Side-chain changes in a nanobody designed against the Tn916 excisionase

The target was the excisionase from transposon Tn916.

Target sequence: MNHTEKTVPVWKKYSLNVSEAAEYYGIGEKRLRQIAGENEGADFILEVGSHIRFKRKLFEDYLDTASTV

Starting nanobody, numbered sequentially along the chain: QVQLVESGGGSVQAGGSLRLSCAASGSTFNIILMGWFRQAPGKEREGVAALFTDDGATYYADSVKGRFTVSLDNAKNTVYLQMNSLKPEDTALYYCAALERGGSGKASKGQYDYWGQGTQVTVSA

Structure prediction before any mutation:
């Protein structure tokens, strides 16, 4: 298991919370939550309780193939 | 494969503390999320706490926030659940679970890839 310091760079994380994803991808938090809702069960979404995270590499692939975000 | 073994359960009076341990062994490099769950008699299993192994981010059920702390000792491949200010309603069988990167499990549905056998926590009034 790989635990690092609190200051782990976003580009090194396996998954990003909504705030981190907004900064990393340049997509607003509201839109990110909409994308998550439109893609329930998608492989790029992790849900822990009521919180969501985006698997960084898989979501990047999703965005690379999407025609609109 | 990953094996998870919980320990540290027991009986304690309300207001007391316990620390649960979850020792992970086997091919643990790909574990991305460790979670603690509990199930009381007659109730559905519920998520209690979780920790992401890459950045140490933690999440807690509202019912345990401020009382429970999840932590990880990477050197021992062991996740802990420190439970303070225990209440009778915390009485349950506590399970450790792990989610593997690229695995088919889904944390949101409690479908973690690996589970321990559970350790009993009993809190008397």
């Amino acid at each position: 298991m790989n635990h690092t310091e609190k200051t782990v760079p976003v580009w090194k994380k396996y998954s990003l919370n909504v705030s981190e994803a907004a900064e990393y991808y340049g997509i607003g938090e509201k839109r990110l939550r909409q994308i998550a809702g439109e893609n329930e069960g998608a492989d790029f979404i992790l849900e822990v309780g009521s919180h969501i995270r985006f698997k960084r590499k898989l979501f990047e692939d999703y965005l690379d193939t999407a025609s609109t975000v | 494969q990953v094996q998870l073994v919980e320990s540290g359960g027991g009986s304690v009076q309300a207001g007391g503390s316990l620390r649960l341990s979850c020792a992970a062994s086997g091919s643990t490099f790909n574990i991305i999320l460790m979670g603690w769950f509990r199930q009381a008699p007659g109730k559905e299993r519920e998520g209690v706490a979780a920790l992401f192994t890459d950045d140490g981010a933690t999440y807690y059920a509202d019912s345990v926030k401020g009382r429970f702390t999840v932590s990880l000792d990477n050197a021992k491949n062991t996740v802990y659940l420190q439970m303070n200010s225990l209440k009778p309603e915390d009485t349950a069988l506590y399970y450790c679970a792990a989610l593997e990167r690229g695995g088919s499990g889904k944390a949101s549905k409690g479908q973690y890839d690996y589970w321990g056998q559970g350790t009993q926590v009993t809190v008397s009034a």

All structures and binding effects described here came from computation, not from measurement.

1. The first design combined L33W in CDR1 with T53N in CDR2. The binder's L33 had only grazed target V48, and its T53 target H3. Upon these changes, the complex was predicted to form far less readily. No reliable binding arrangement emerged, so there were no new contacts to read. Tryptophan may have been too bulky, but the two effects could not be separated. The starting nanobody remained the parent sequence.

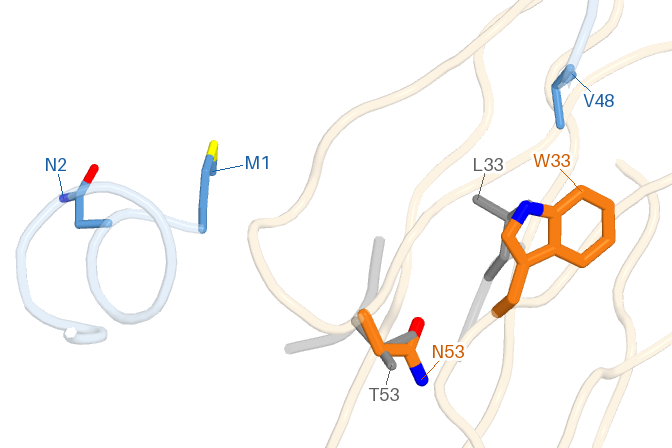
L33W/T53N with target M1, N2 and V48, showing old side chains in gray, new ones in orange and target residues in blue. In every panel, a dashed line is a polar contact in that particular model; some don't hold up in repeat predictions, and the text doesn't count them.

2. R101K changed a CDR3 arginine that lay against target Y14. With this change, engagement with the target was expected to be preserved. Lysine rested on the same tyrosine, suggesting that either long, basic side chain could cover the ring. The parent sequence was kept.

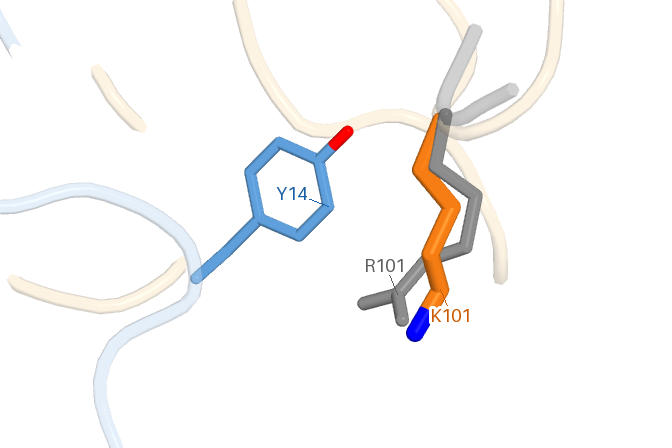
R101K with target Y14.

3. I31L altered a CDR1 residue that had no lasting contact with the target. The model estimated that binding was essentially unchanged. Leucine found no regular partner either, as might be expected of a swap between isomers outside the contact surface, and it was not adopted.

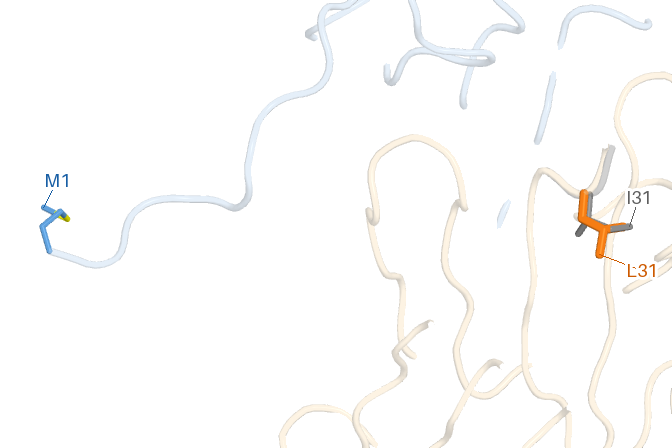
I31L with target M1.

4. F29I replaced another CDR1 residue that stood clear of the target. The modeled complex suggested about the same binding as for the parent sequence. Isoleucine brushed target M1 and N2, apparently too lightly to matter, and F29 stayed.

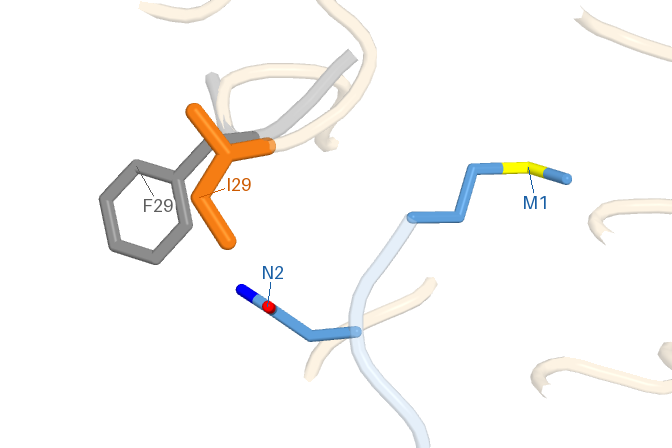
F29I with target M1 and N2.

5. L99Y/G105S changed CDR3, where L99 had just reached target L46 and G105 had no consistent partner. Carrying both changes, the binder was predicted to interact more strongly than the parent sequence. Y99 settled against L46 and hydrogen-bonded to target K55, while S105 made no persistent contact. The contacts pointed to the tyrosine, with its nonpolar ring and polar tip, although the pairing left the credit uncertain. This design became the parent sequence.

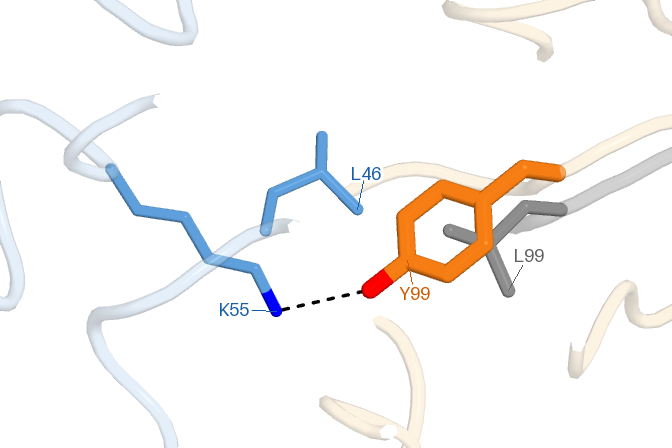
L99Y with target L46 and K55.

6. D55F removed a CDR2 aspartate that lay against target V8 and K13 and formed salt bridges with target K13 and R53, despite the nearby negative charge of target E20. With phenylalanine there, predicted affinity slipped. The ring contacted target E5, V8, K13 and R53, but the binder repositioned and its D54 lost a hydrogen bond to the backbone of target Y14. Nonpolar contact, even with some gains in CDR3, probably could not replace the charge pairing. D55 was retained.

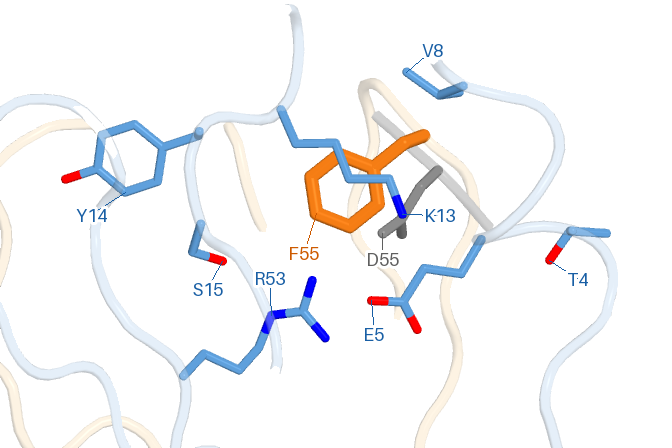
D55F with target E5, V8, K13, Y14 and R53 among the surrounding residues.

7. G110E put an acidic side chain at a CDR3 position that had not engaged the target. Upon this change, the modeled complex formed about as readily as before. The glutamate also stayed out of contact, presumably leaving its charge with little to attract or repel. It was not carried forward.

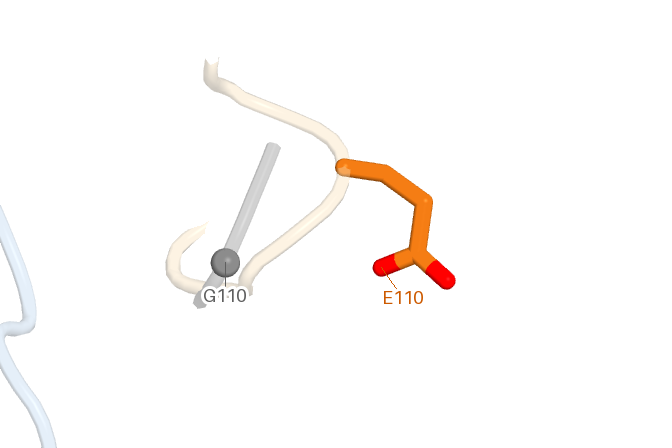
G110E, with the old binder superimposed on the new pose and no target residue near enough to draw.

8. Y99I replaced the tyrosine that lay on target L46 and hydrogen-bonded to target K55. With isoleucine, engagement was expected to be impaired. The shorter side chain only skimmed L46 and could not bond to K55. Binder S105 gained hydrogen bonds to target D43 and K55, and S108 to target E47, but these apparently did not compensate. The result supported a real role for Y99, which stayed.

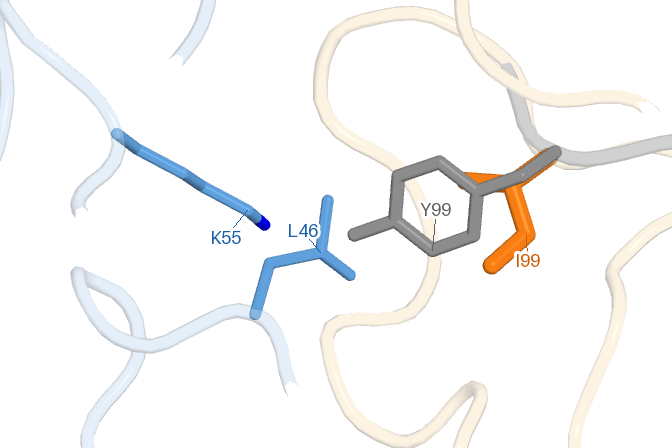
Y99I with target L46 and K55.

9. I32L/K109Y changed a CDR1 residue resting on target Y14 and a CDR3 lysine at the fringe of target E47 and G49. The model estimated that the pair diminished binding. L32 still met Y14, while Y109 had no stable partner. Some packing was gained elsewhere, but binder D54 and Y99 lost their hydrogen bonds to the target Y14 backbone and K55. Those losses may explain the decline, though neither change could be blamed individually. Both were dropped.

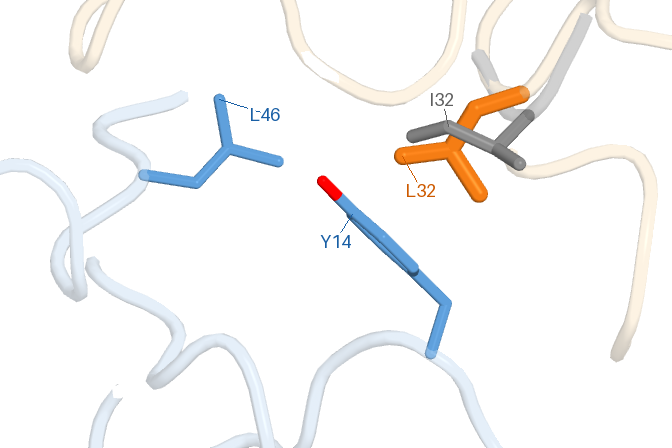
I32L with target Y14 and L46.

10. I32V shortened the isoleucine against target Y14 by one carbon. The modeled complex suggested tighter binding than for the parent sequence. Valine kept the Y14 contact and added nothing new, so the contacts did not explain the gain. A smaller side chain may simply have fitted better beside the ring. This design became the parent sequence.

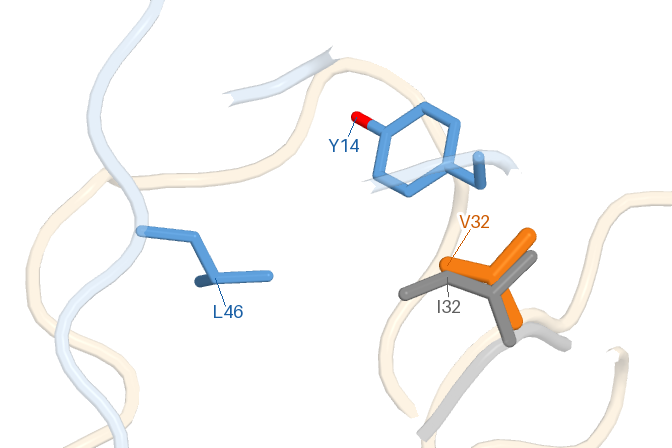
I32V with target Y14 and L46.

11. A57V/Y59V changed CDR2. A57 had lightly touched target E5 and R53, while Y59 lay across target V48, H51 and R53 and hydrogen-bonded to R53. Carrying these changes, the binder was predicted to interact more weakly than the parent sequence. V57 only grazed R53, and V59 kept V48 and H51 but lost R53 altogether. The salt bridge from binder K106 to target E47 also disappeared. Losing the tyrosine's reach and hydroxyl was the likelier cause, though it was not tested alone. Neither change was kept.

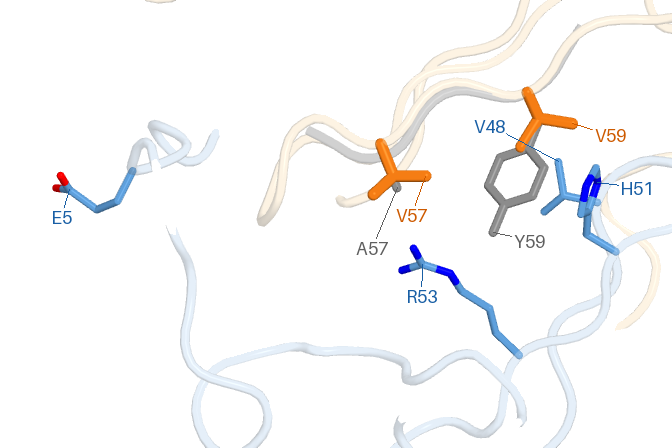
A57V/Y59V with target E5, V48, H51 and R53.

12. S105I replaced a CDR3 serine that, in the current parent sequence, lay against target G41 and shared a backbone hydrogen bond with target E47. Where this change was made, computed affinity fell. Isoleucine lost both interactions and merely brushed target D43. A bulkier side chain probably kept the loop from lying close along the target strand, and serine was retained.

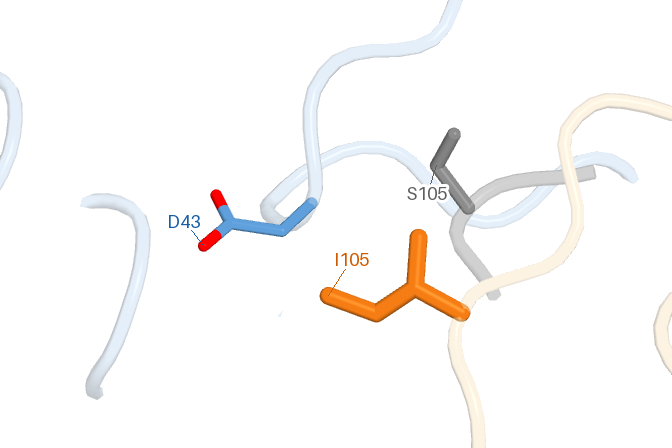
S105I with target D43, the old binder superimposed on the new pose.

13. R101K/S105K changed the arginine on target Y14 and the serine that met target G41 and E47. Upon these changes, the complex was predicted to form less readily. K101 still covered Y14, but K105 only grazed target D43 and K55, and the binder moved. The backbone of binder G102 and G103 lost hydrogen bonds to target Y14 and K55, and the K106 salt bridge to target E47 broke. Since R101K alone had been neutral in an earlier parent, S105K was the more likely cause. The parent sequence stood.

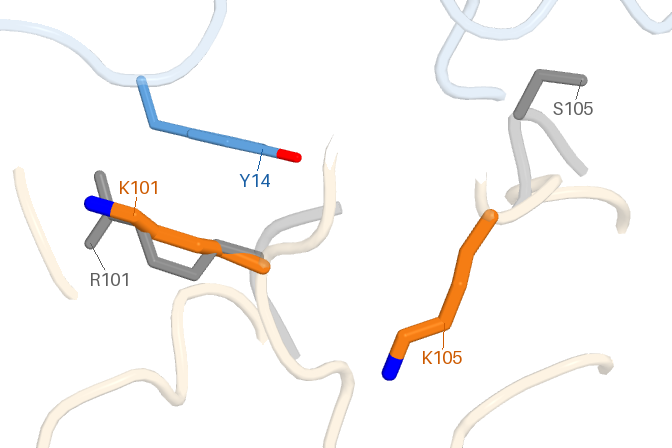
R101K/S105K with target Y14, the old binder superimposed on the new pose.

14. F52V trimmed a CDR2 phenylalanine that spanned target L46, V48 and R53. With valine, engagement was expected to be enhanced. V52 kept only R53, and binder D55 left target V8, but binder L33 now lay against target V48, and I31 and M34 against target M1. Removing the ring may have let neighboring residues close in and made room for the target's N-terminus. This design became the parent sequence.

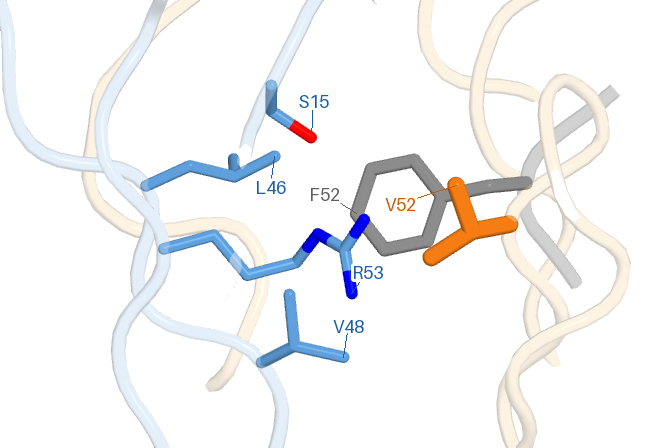
F52V with target S15, L46, V48 and R53.

15. V52T/S105D changed the valine against target R53 and the serine whose backbone paired with target E47. The model estimated that the combination reduced binding. T52 kept R53, and D105 traded the backbone pairing for a salt bridge to target K55. The binder shifted, with I31 and M34 leaving target M1 and T53 losing a backbone hydrogen bond to target H3. The new charge pair apparently did not offset these losses, which either change could have caused. Both were discarded.

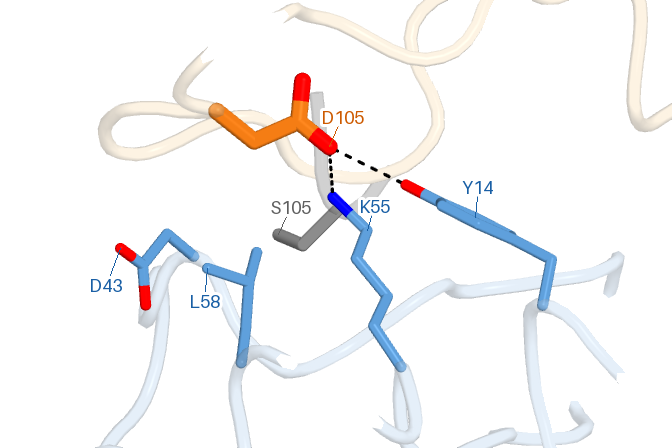
S105D with target Y14, D43, K55 and L58, the old binder superimposed on the new pose.

16. D55T/S105T replaced the aspartate that bridged target K13 and R53, and the serine paired with target E47. The modeled complex suggested far looser binding than for the parent sequence. T55 still touched K13 but formed no salt bridges, and T105 only skimmed target G41 and D43. Binder T53 lost its bond to target H3, and framework L72 left target M1 and H3. Each position had already suffered from a single substitution, so both changes probably contributed. Neither was kept.

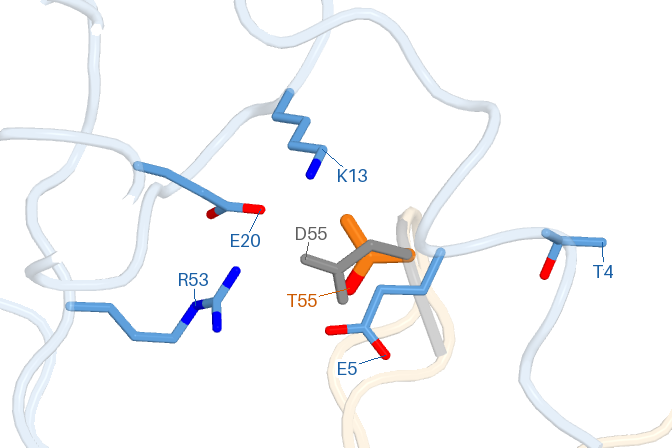
D55T with target T4, E5, K13, E20 and R53.

17. A57E lengthened a CDR2 alanine at the edge of target R53. Carrying glutamate, the binder was predicted to interact about as strongly as the parent sequence. E57 gained a salt bridge to R53 and a hydrogen bond to target N17, but binder T53, L72 and N74 lost interactions with target H3. Gains and losses may have canceled, and alanine stayed.

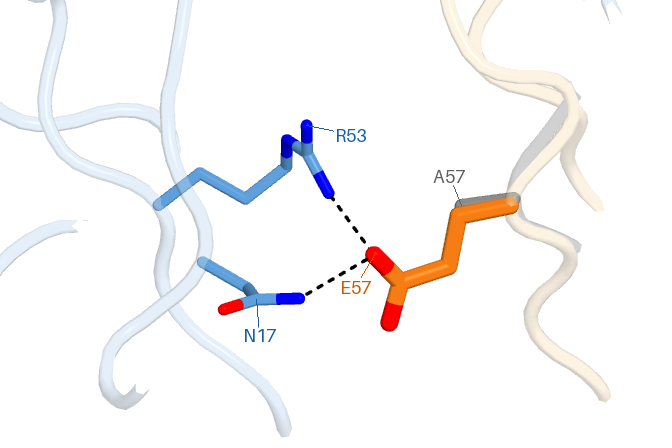
A57E with target N17 and R53.

18. A50G removed a CDR2 methyl group that lightly touched target V48. Where this change was made, predicted affinity dropped. Glycine made no lasting contact, and although binder K106 gained packing against target E47, binder I31, M34 and T53 all lost target M1. The methyl may have supported the local structure, with glycine leaving a gap or a looser backbone. A50 was retained.

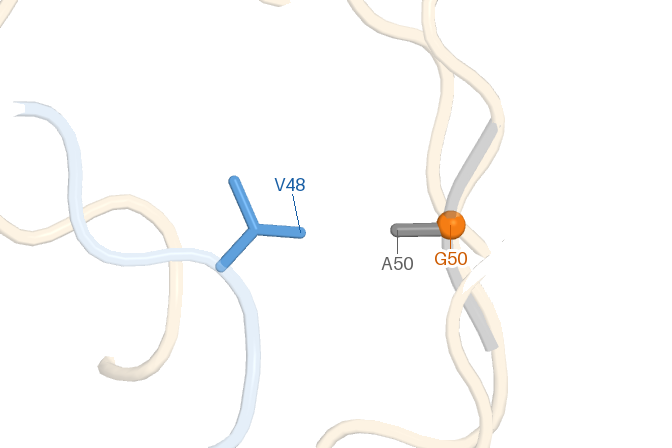
A50G with target V48.

19. Y99V shortened the CDR3 residue that rested on target L46 and hydrogen-bonded to target K55. Upon this change, the complex was predicted to form far less readily. Valine engaged neither residue, and binder I31, M34 and T53 again lost target M1. As with isoleucine, a short aliphatic side chain seemed unable to span this gap, and the tyrosine stayed.

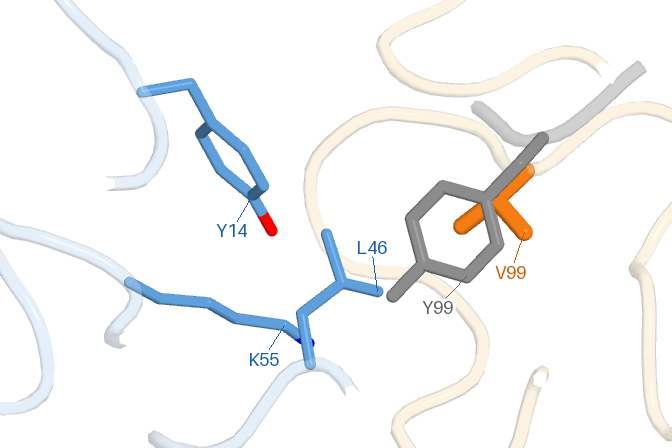
Y99V with target Y14, L46 and K55.

The best overall was design 14, which carried I32V/F52V/L99Y/G105S. It was predicted to bind far better than the starting nanobody, with moderate confidence in the modeled interface.

Final sequence: QVQLVESGGGSVQAGGSLRLSCAASGSTFNIVLMGWFRQAPGKEREGVAALVTDDGATYYADSVKGRFTVSLDNAKNTVYLQMNSLKPEDTALYYCAAYERGGSSKASKGQYDYWGQGTQVTVSA

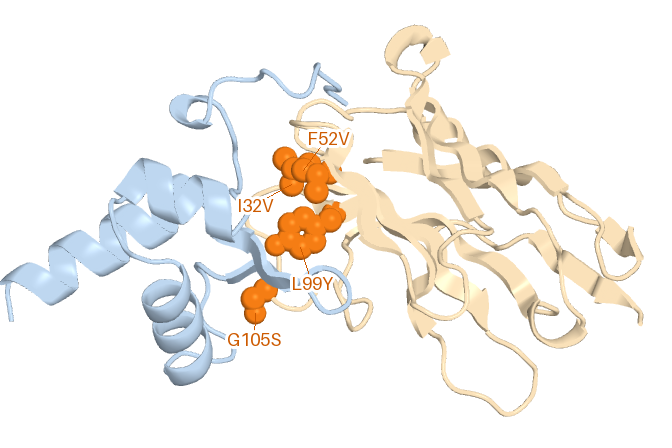
The final complex, with the target in pale blue, the binder in pale orange and the side chains that differ from the start as orange spheres.

The predictions favored a binder with tyrosine at 99, long enough to cover target L46 and bond to target K55, and aspartate at 55, paired with target K13 and R53. Binder Y59 lay across target V48, H51 and R53, though its importance rested on a paired change. Target Y14 was met by a long basic residue at binder position 101 and a compact valine at 32. Small nonpolar residues suited binder positions 50 and 52, where alanine did better than glycine and valine better than phenylalanine. Serine at 105 accompanied close backbone pairing between CDR3 and target E47, with binder K106 supplying a salt bridge. The final model also held target M1 and H3 through CDR1, CDR2 and the framework, a grip that several weaker designs partly lost.

The predictions argued against short aliphatic residues at binder position 99, loss of the charge at 55, anything larger than serine at 105, and the L33W/T53N pair. Changes outside the contact surface made little difference, and new salt bridges brought no predicted gain when existing contacts were lost along the way.